# Substitutions in a nanobody modelled against a DUF2018 protein

The target is a DUF2018 domain-containing protein from Campylobacterota.

Target sequence: MSSFIEDEEEYEDSSTDFWGRTPQSSYFEIAKTANQNIVEQELEKVFRRLAVAEKMLEDRDLTDEHERQISTLVIDKEIDDRTASVFIDLVAAIVTQCE

Starting nanobody (VHH), numbered sequentially rather than by an antibody scheme: EVQLVESGGGVVQPGGSLRLSCAASGFTSYNYFMHWVRQAPGKGPEWVSSISGRGRLKLYADSVKGRFTISRDNSKNTLYLQMNSLRPEDTALYYCARTDLEGFAKMYRGEYTDYSSQGTLVTVSS

All structures and binding outcomes here come from computation, and none has been measured.

## 1. F104->T

The design carrying F104->T ranked lower than the starting nanobody. The phenylalanine ring had rested against A92 and T96 on a target helix, whereas with threonine the complex could not be modelled with confidence. The small, polar side chain probably could not cover the same surface.

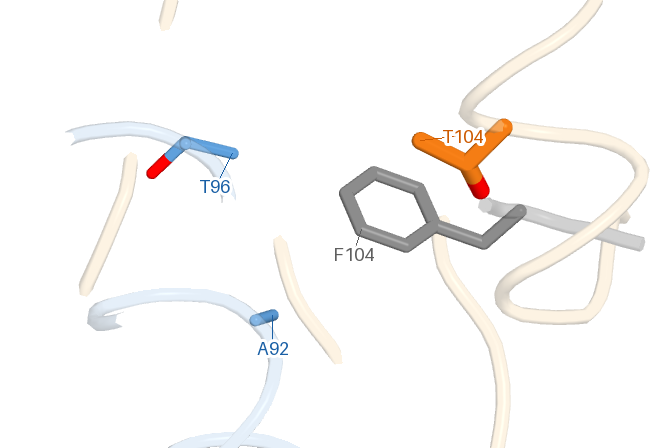
F104->T beside target A92 and T96, with the old side chain gray, the new one orange and target residues blue. In every panel, a dashed line is a polar contact in that particular model; the text counts only contacts that most of the models share.

## 2. L101->M

Computed binding went down with L101->M. In the starting design, leucine lay against the target's hydrophobic I88 and V91. Methionine is also nonpolar, but its longer, more flexible chain may have fitted less well. No reliable binding arrangement emerged to check that idea, and leucine stayed.

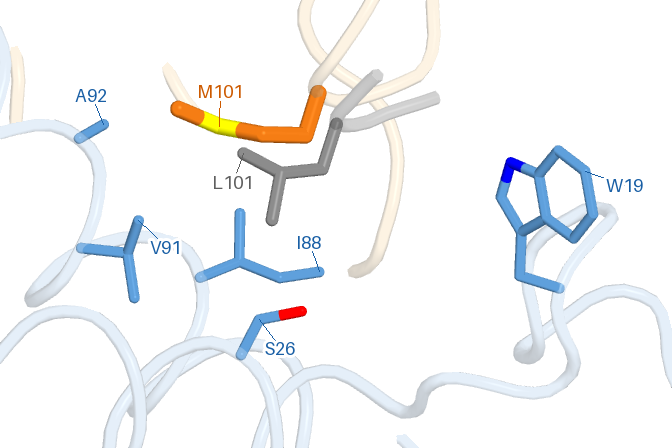
L101->M with target W19, S26, I88, V91 and A92.

## 3. F33->V

F33->V ranked worse than the start. Phenylalanine had touched target I88 and A92, one helical turn apart, while the valine design's placement on the target was uncertain. Valine may simply have been too short to reach the helix.

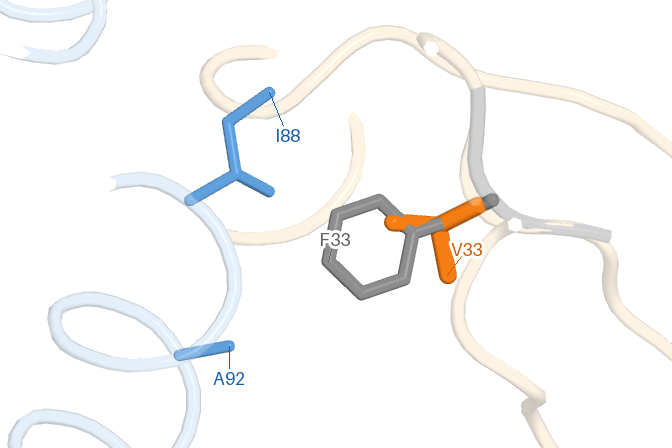
F33->V overlaid on the earlier design's pose, with target I88 and A92.

## 4. F104->V

With F104->V, the nanobody ranked lower, so the starting sequence remained the working design. No dependable model showed what replaced the ring's contacts with target A92 and T96. Valine is nonpolar and about the size of threonine, so the two results together suggested that lost bulk mattered here.

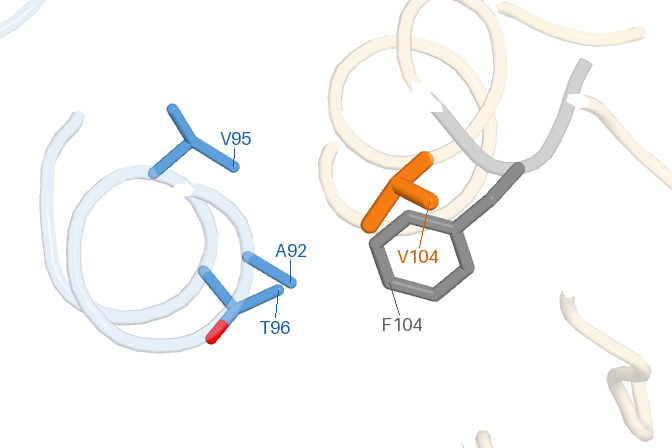
F104->V with target A92, V95 and T96.

## 5. A105->L

Computed binding went up with A105->L, which entered the working design. Alanine had made no consistent contact, but the longer leucine reached target V95, plausibly burying more hydrophobic surface.

The nanobody also shifted on the target. Its R109 gained a salt bridge to target E99, and its E102 lost contact with target W19, so the benefit may have come partly from the new arrangement.

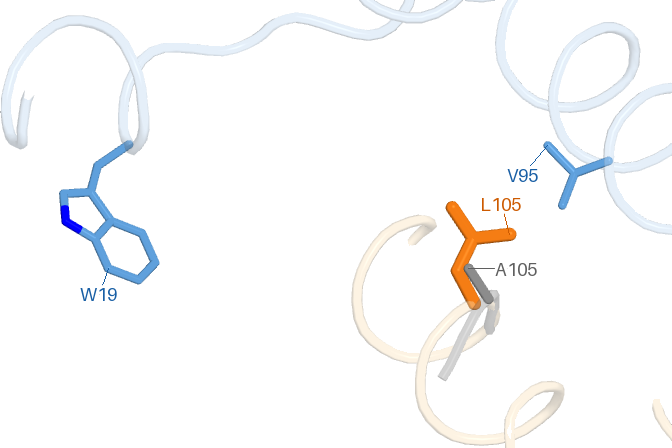
A105->L with target W19 and V95.

## 6. L101->Q

L101->Q ranked worse than the new working design. Glutamine kept leucine's contacts with target I88 and V91 and added a hydrogen bond to the backbone of I88. A polar amide must shed water to enter a hydrophobic patch, and the new bond probably did not repay that cost.

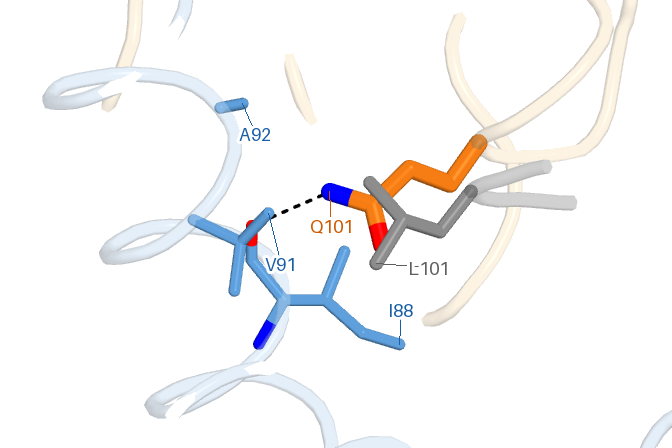
L101->Q with target I88, V91 and A92.

## 7. R109->Y

The ranking hardly moved with R109->Y. Arginine's salt bridge to target E99 gave way to tyrosine packing against target V95. The two interactions may have been of similar value, or neither may have contributed much. The working design kept arginine.

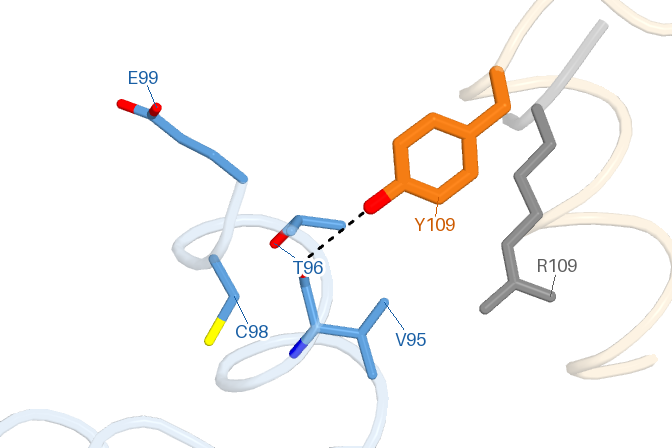
R109->Y with target V95, T96, C98 and E99.

## 8. L101->I

L101->I lowered computed binding. Isoleucine still met target I88 and V91 and also reached A92, so the contacts alone did not explain the decline. It branches closer to the backbone than leucine does, which may have made for a less comfortable fit despite the equal size.

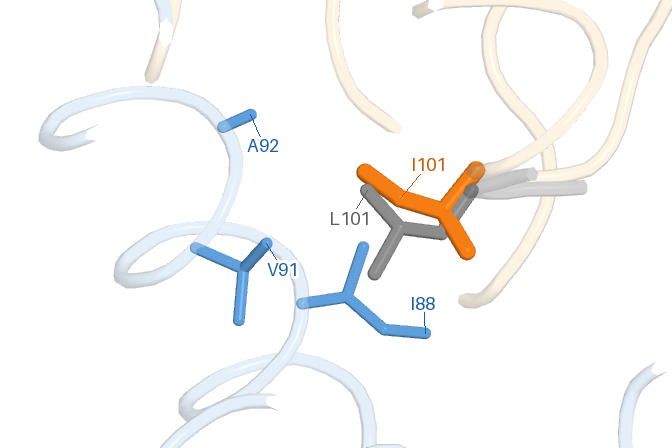
L101->I with target I88, V91 and A92.

## 9. T28->G

The T28->G design ranked about level with the working design and was not carried forward. Threonine had only grazed target D81, and glycine made no lasting contact. This side chain, at the edge of the interface, appeared to contribute little.

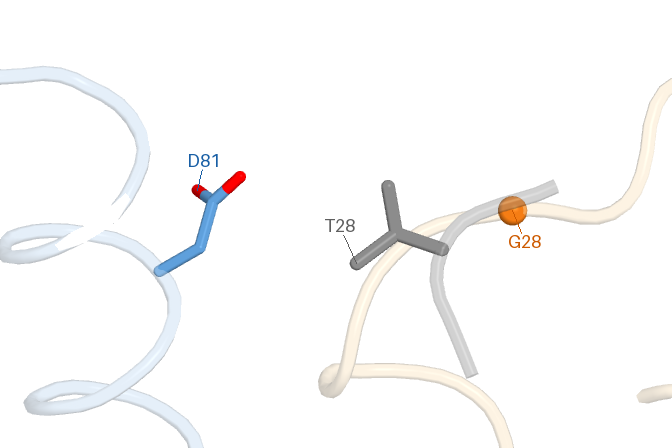
T28->G with target D81.

## 10. R56->I

R56->I ranked higher and joined A105->L in the working design. The binder's arginine had pressed against target R49, bringing two positive charges together. Isoleucine kept the contact without the charge, and nonpolar groups can pack well along an arginine's hydrocarbon stem.

Relief of repulsion was the likely reason, although the binding geometry also changed and brought binder R54 near the same positive target residue.

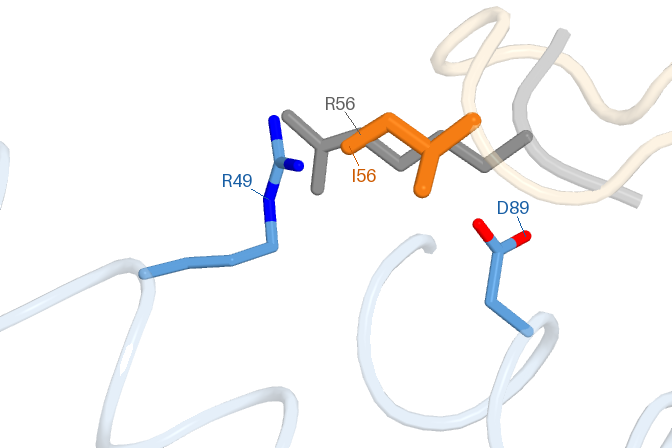
R56->I with target R49 and D89.

## 11. Y108->F

Computed binding was essentially unchanged by Y108->F. Removing the hydroxyl cost a hydrogen bond to the backbone of target T96, while the ring still lay against that residue. This suggested that the packing mattered more than the bond. Tyrosine was retained.

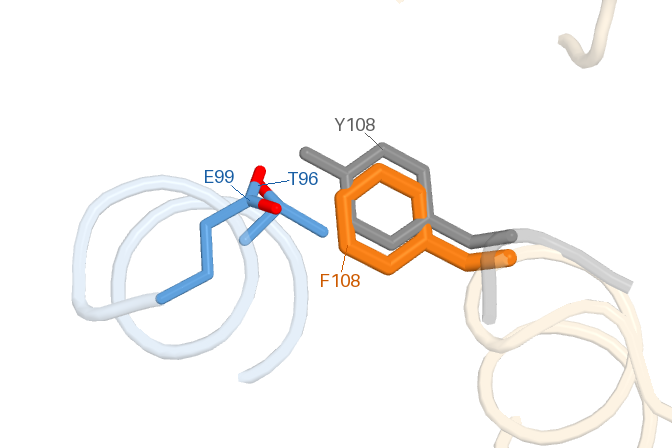
Y108->F with target T96 and E99.

## 12. F104->Y

F104->Y ranked below the working design. Tyrosine preserved the contact with target A92, but formed a hydrogen bond to target T96 where phenylalanine had packed against it. The hydroxyl may have disturbed a close nonpolar fit. Together with the threonine and valine designs, this pointed to a need for both size and hydrophobicity.

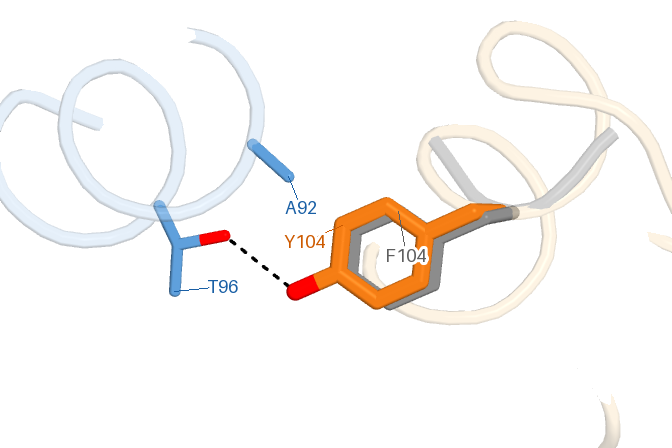
F104->Y with target A92 and T96.

## 13. F33->L

The design with F33->L ranked better and became the working design. Leucine held on to target I88 but gave up the ring's contact with A92, and the nanobody settled into a different position. Binder Y30 gained packing against target E78 and D81, plus a hydrogen bond from its backbone to target S85. Binder R54 moved away from the like charge of target R49, while binder N31 and L57 lost contact with target I88 and A93, respectively.

Leucine may have been compact enough to permit this adjustment while keeping a reach that valine lacked, though valine was tested in an earlier design.

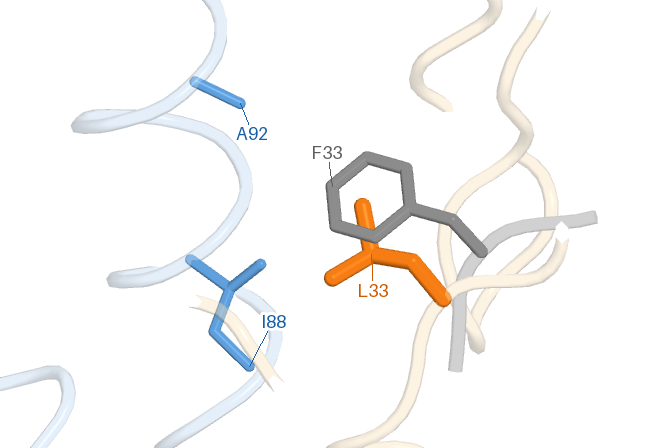
F33->L with target I88 and A92.

## 14. S29->Q

S29->Q made no clear difference to the ranking, and serine stayed. Serine had brushed target D81, and the longer glutamine only skimmed target K77 and D81. Like its neighbour at position 28, this binder residue seemed too peripheral to matter much.

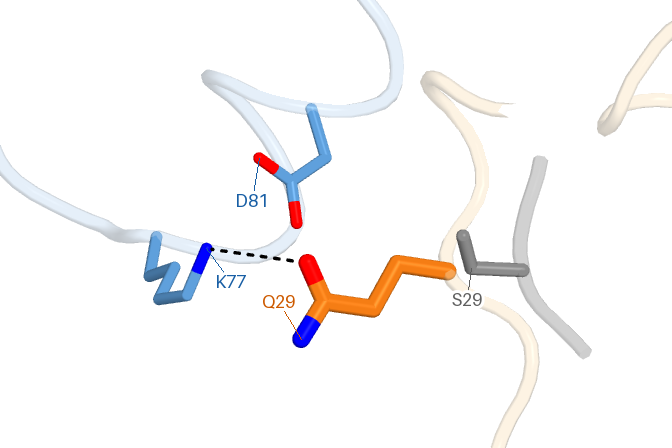
S29->Q with target K77 and D81.

## 15. Y108->L

With Y108->L, computed binding went down. In the working design, tyrosine now lay across target V95 and T96 and hydrogen-bonded to the backbones of T96 and E99. Leucine made only glancing contact with V95 and T96, and binder Y30 lost its packing against target E78. Since phenylalanine had been tolerated earlier, the missing aromatic ring was the likelier cause than the missing hydroxyl.

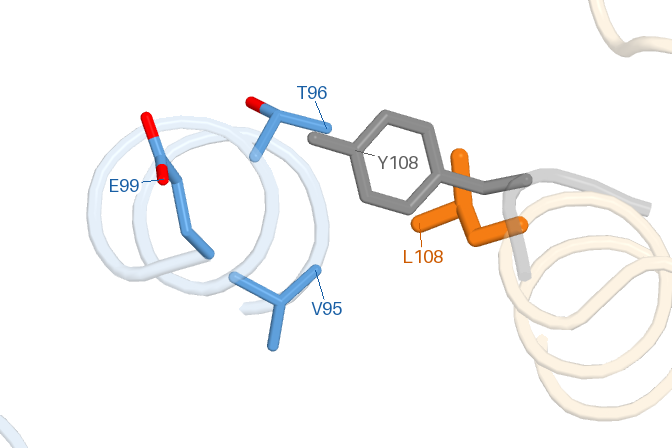
Y108->L with target V95, T96 and E99.

## 16. R54->F

R54->F ranked far worse than the working design. Arginine had formed a salt bridge with target D89, hydrogen-bonded to S85 and lain along S85 and V86. Phenylalanine packed against target R82 and S85 but could supply neither polar interaction.

Binder Y30 also lost its contacts with target E78 and R82, although binder N31 gained a hydrogen bond to target D81. The large drop probably reflected the missing charge pair, perhaps compounded by the disruption at Y30.

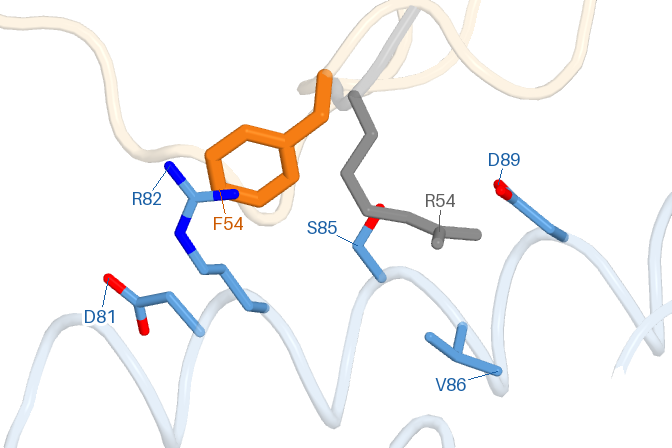
R54->F with target D81, R82, S85, V86 and D89.

## 17. R54->H

Computed binding fell sharply with R54->H. Histidine kept a hydrogen bond to target S85, packed against S85, V86 and D89, and bonded through its backbone to target R49 and D89. As the nanobody repositioned, its S52, G53 and G55 gained contacts with target D89. Binder Y30 lost interactions with target E78 and S85, as did binder N31 with target D81.

The new contacts did not make up for what was lost. Histidine is shorter than arginine and mostly neutral, and, as with phenylalanine, the absent salt bridge was a likely cause.

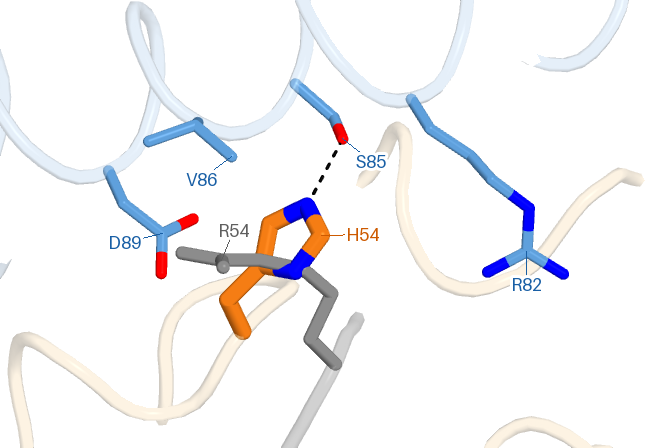
R54->H with target R82, S85, V86 and D89.

## 18. G53->P

The G53->P design ranked much lower. Glycine had scarcely reached target S85, whereas proline packed against S85 and I88. However, neighbouring binder R54 lost its hydrogen bond to target S85 and approached the positive target R49, and binder Y108 lost its bond to the target's T96 backbone. Binder L57 traded target D89 for A93, and binder N31 gained a hydrogen bond to target D81.

Proline restricts the backbone far more than glycine does, and it may have prevented the loop from positioning R54 well.

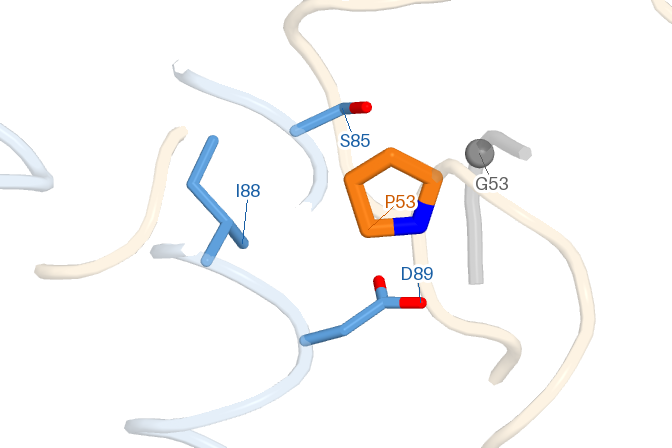
G53->P with target S85, I88 and D89.

## The final design and what the predictions favor

The best design overall was design 13, which combined A105->L, R56->I and F33->L. It ranked far better than the start, and its interface was predicted with moderate confidence.

Final sequence: EVQLVESGGGVVQPGGSLRLSCAASGFTSYNYLMHWVRQAPGKGPEWVSSISGRGILKLYADSVKGRFTISRDNSKNTLYLQMNSLRPEDTALYYCARTDLEGFLKMYRGEYTDYSSQGTLVTVSS

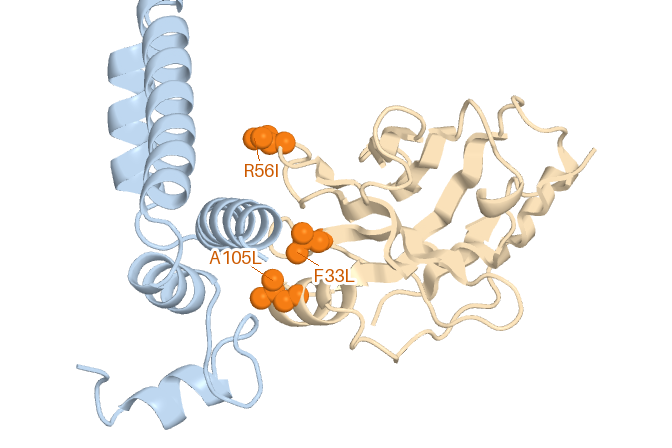
The whole final complex, with the target pale blue, the binder pale orange and side chains that differ from the start as orange spheres.

The predictions favor nonpolar coverage of the target's helical face at I88, V91, A92, V95 and T96, with closely matched shapes. Among the binder residues compared, that means leucine at 33, 101 and 105, phenylalanine at 104 and an aromatic ring at 108.

Beside this patch, they favor compatible charges: arginine at binder position 54 to pair with target D89, a flexible glycine at 53, and an uncharged residue such as isoleucine at 56, facing target R49. Binder Y30 and S52 also hydrogen-bond to the target in the model, but neither was varied. Binder positions 28, 29 and 109 each tolerated the one substitution tried.

The predictions argue against small side chains at binder positions 33 and 104, added polar groups at 101 and 104, proline at 53, and loss of the positive charge at 54. Extra contacts alone were a poor guide, since several designs gained a hydrogen bond or a packing partner and still ranked lower.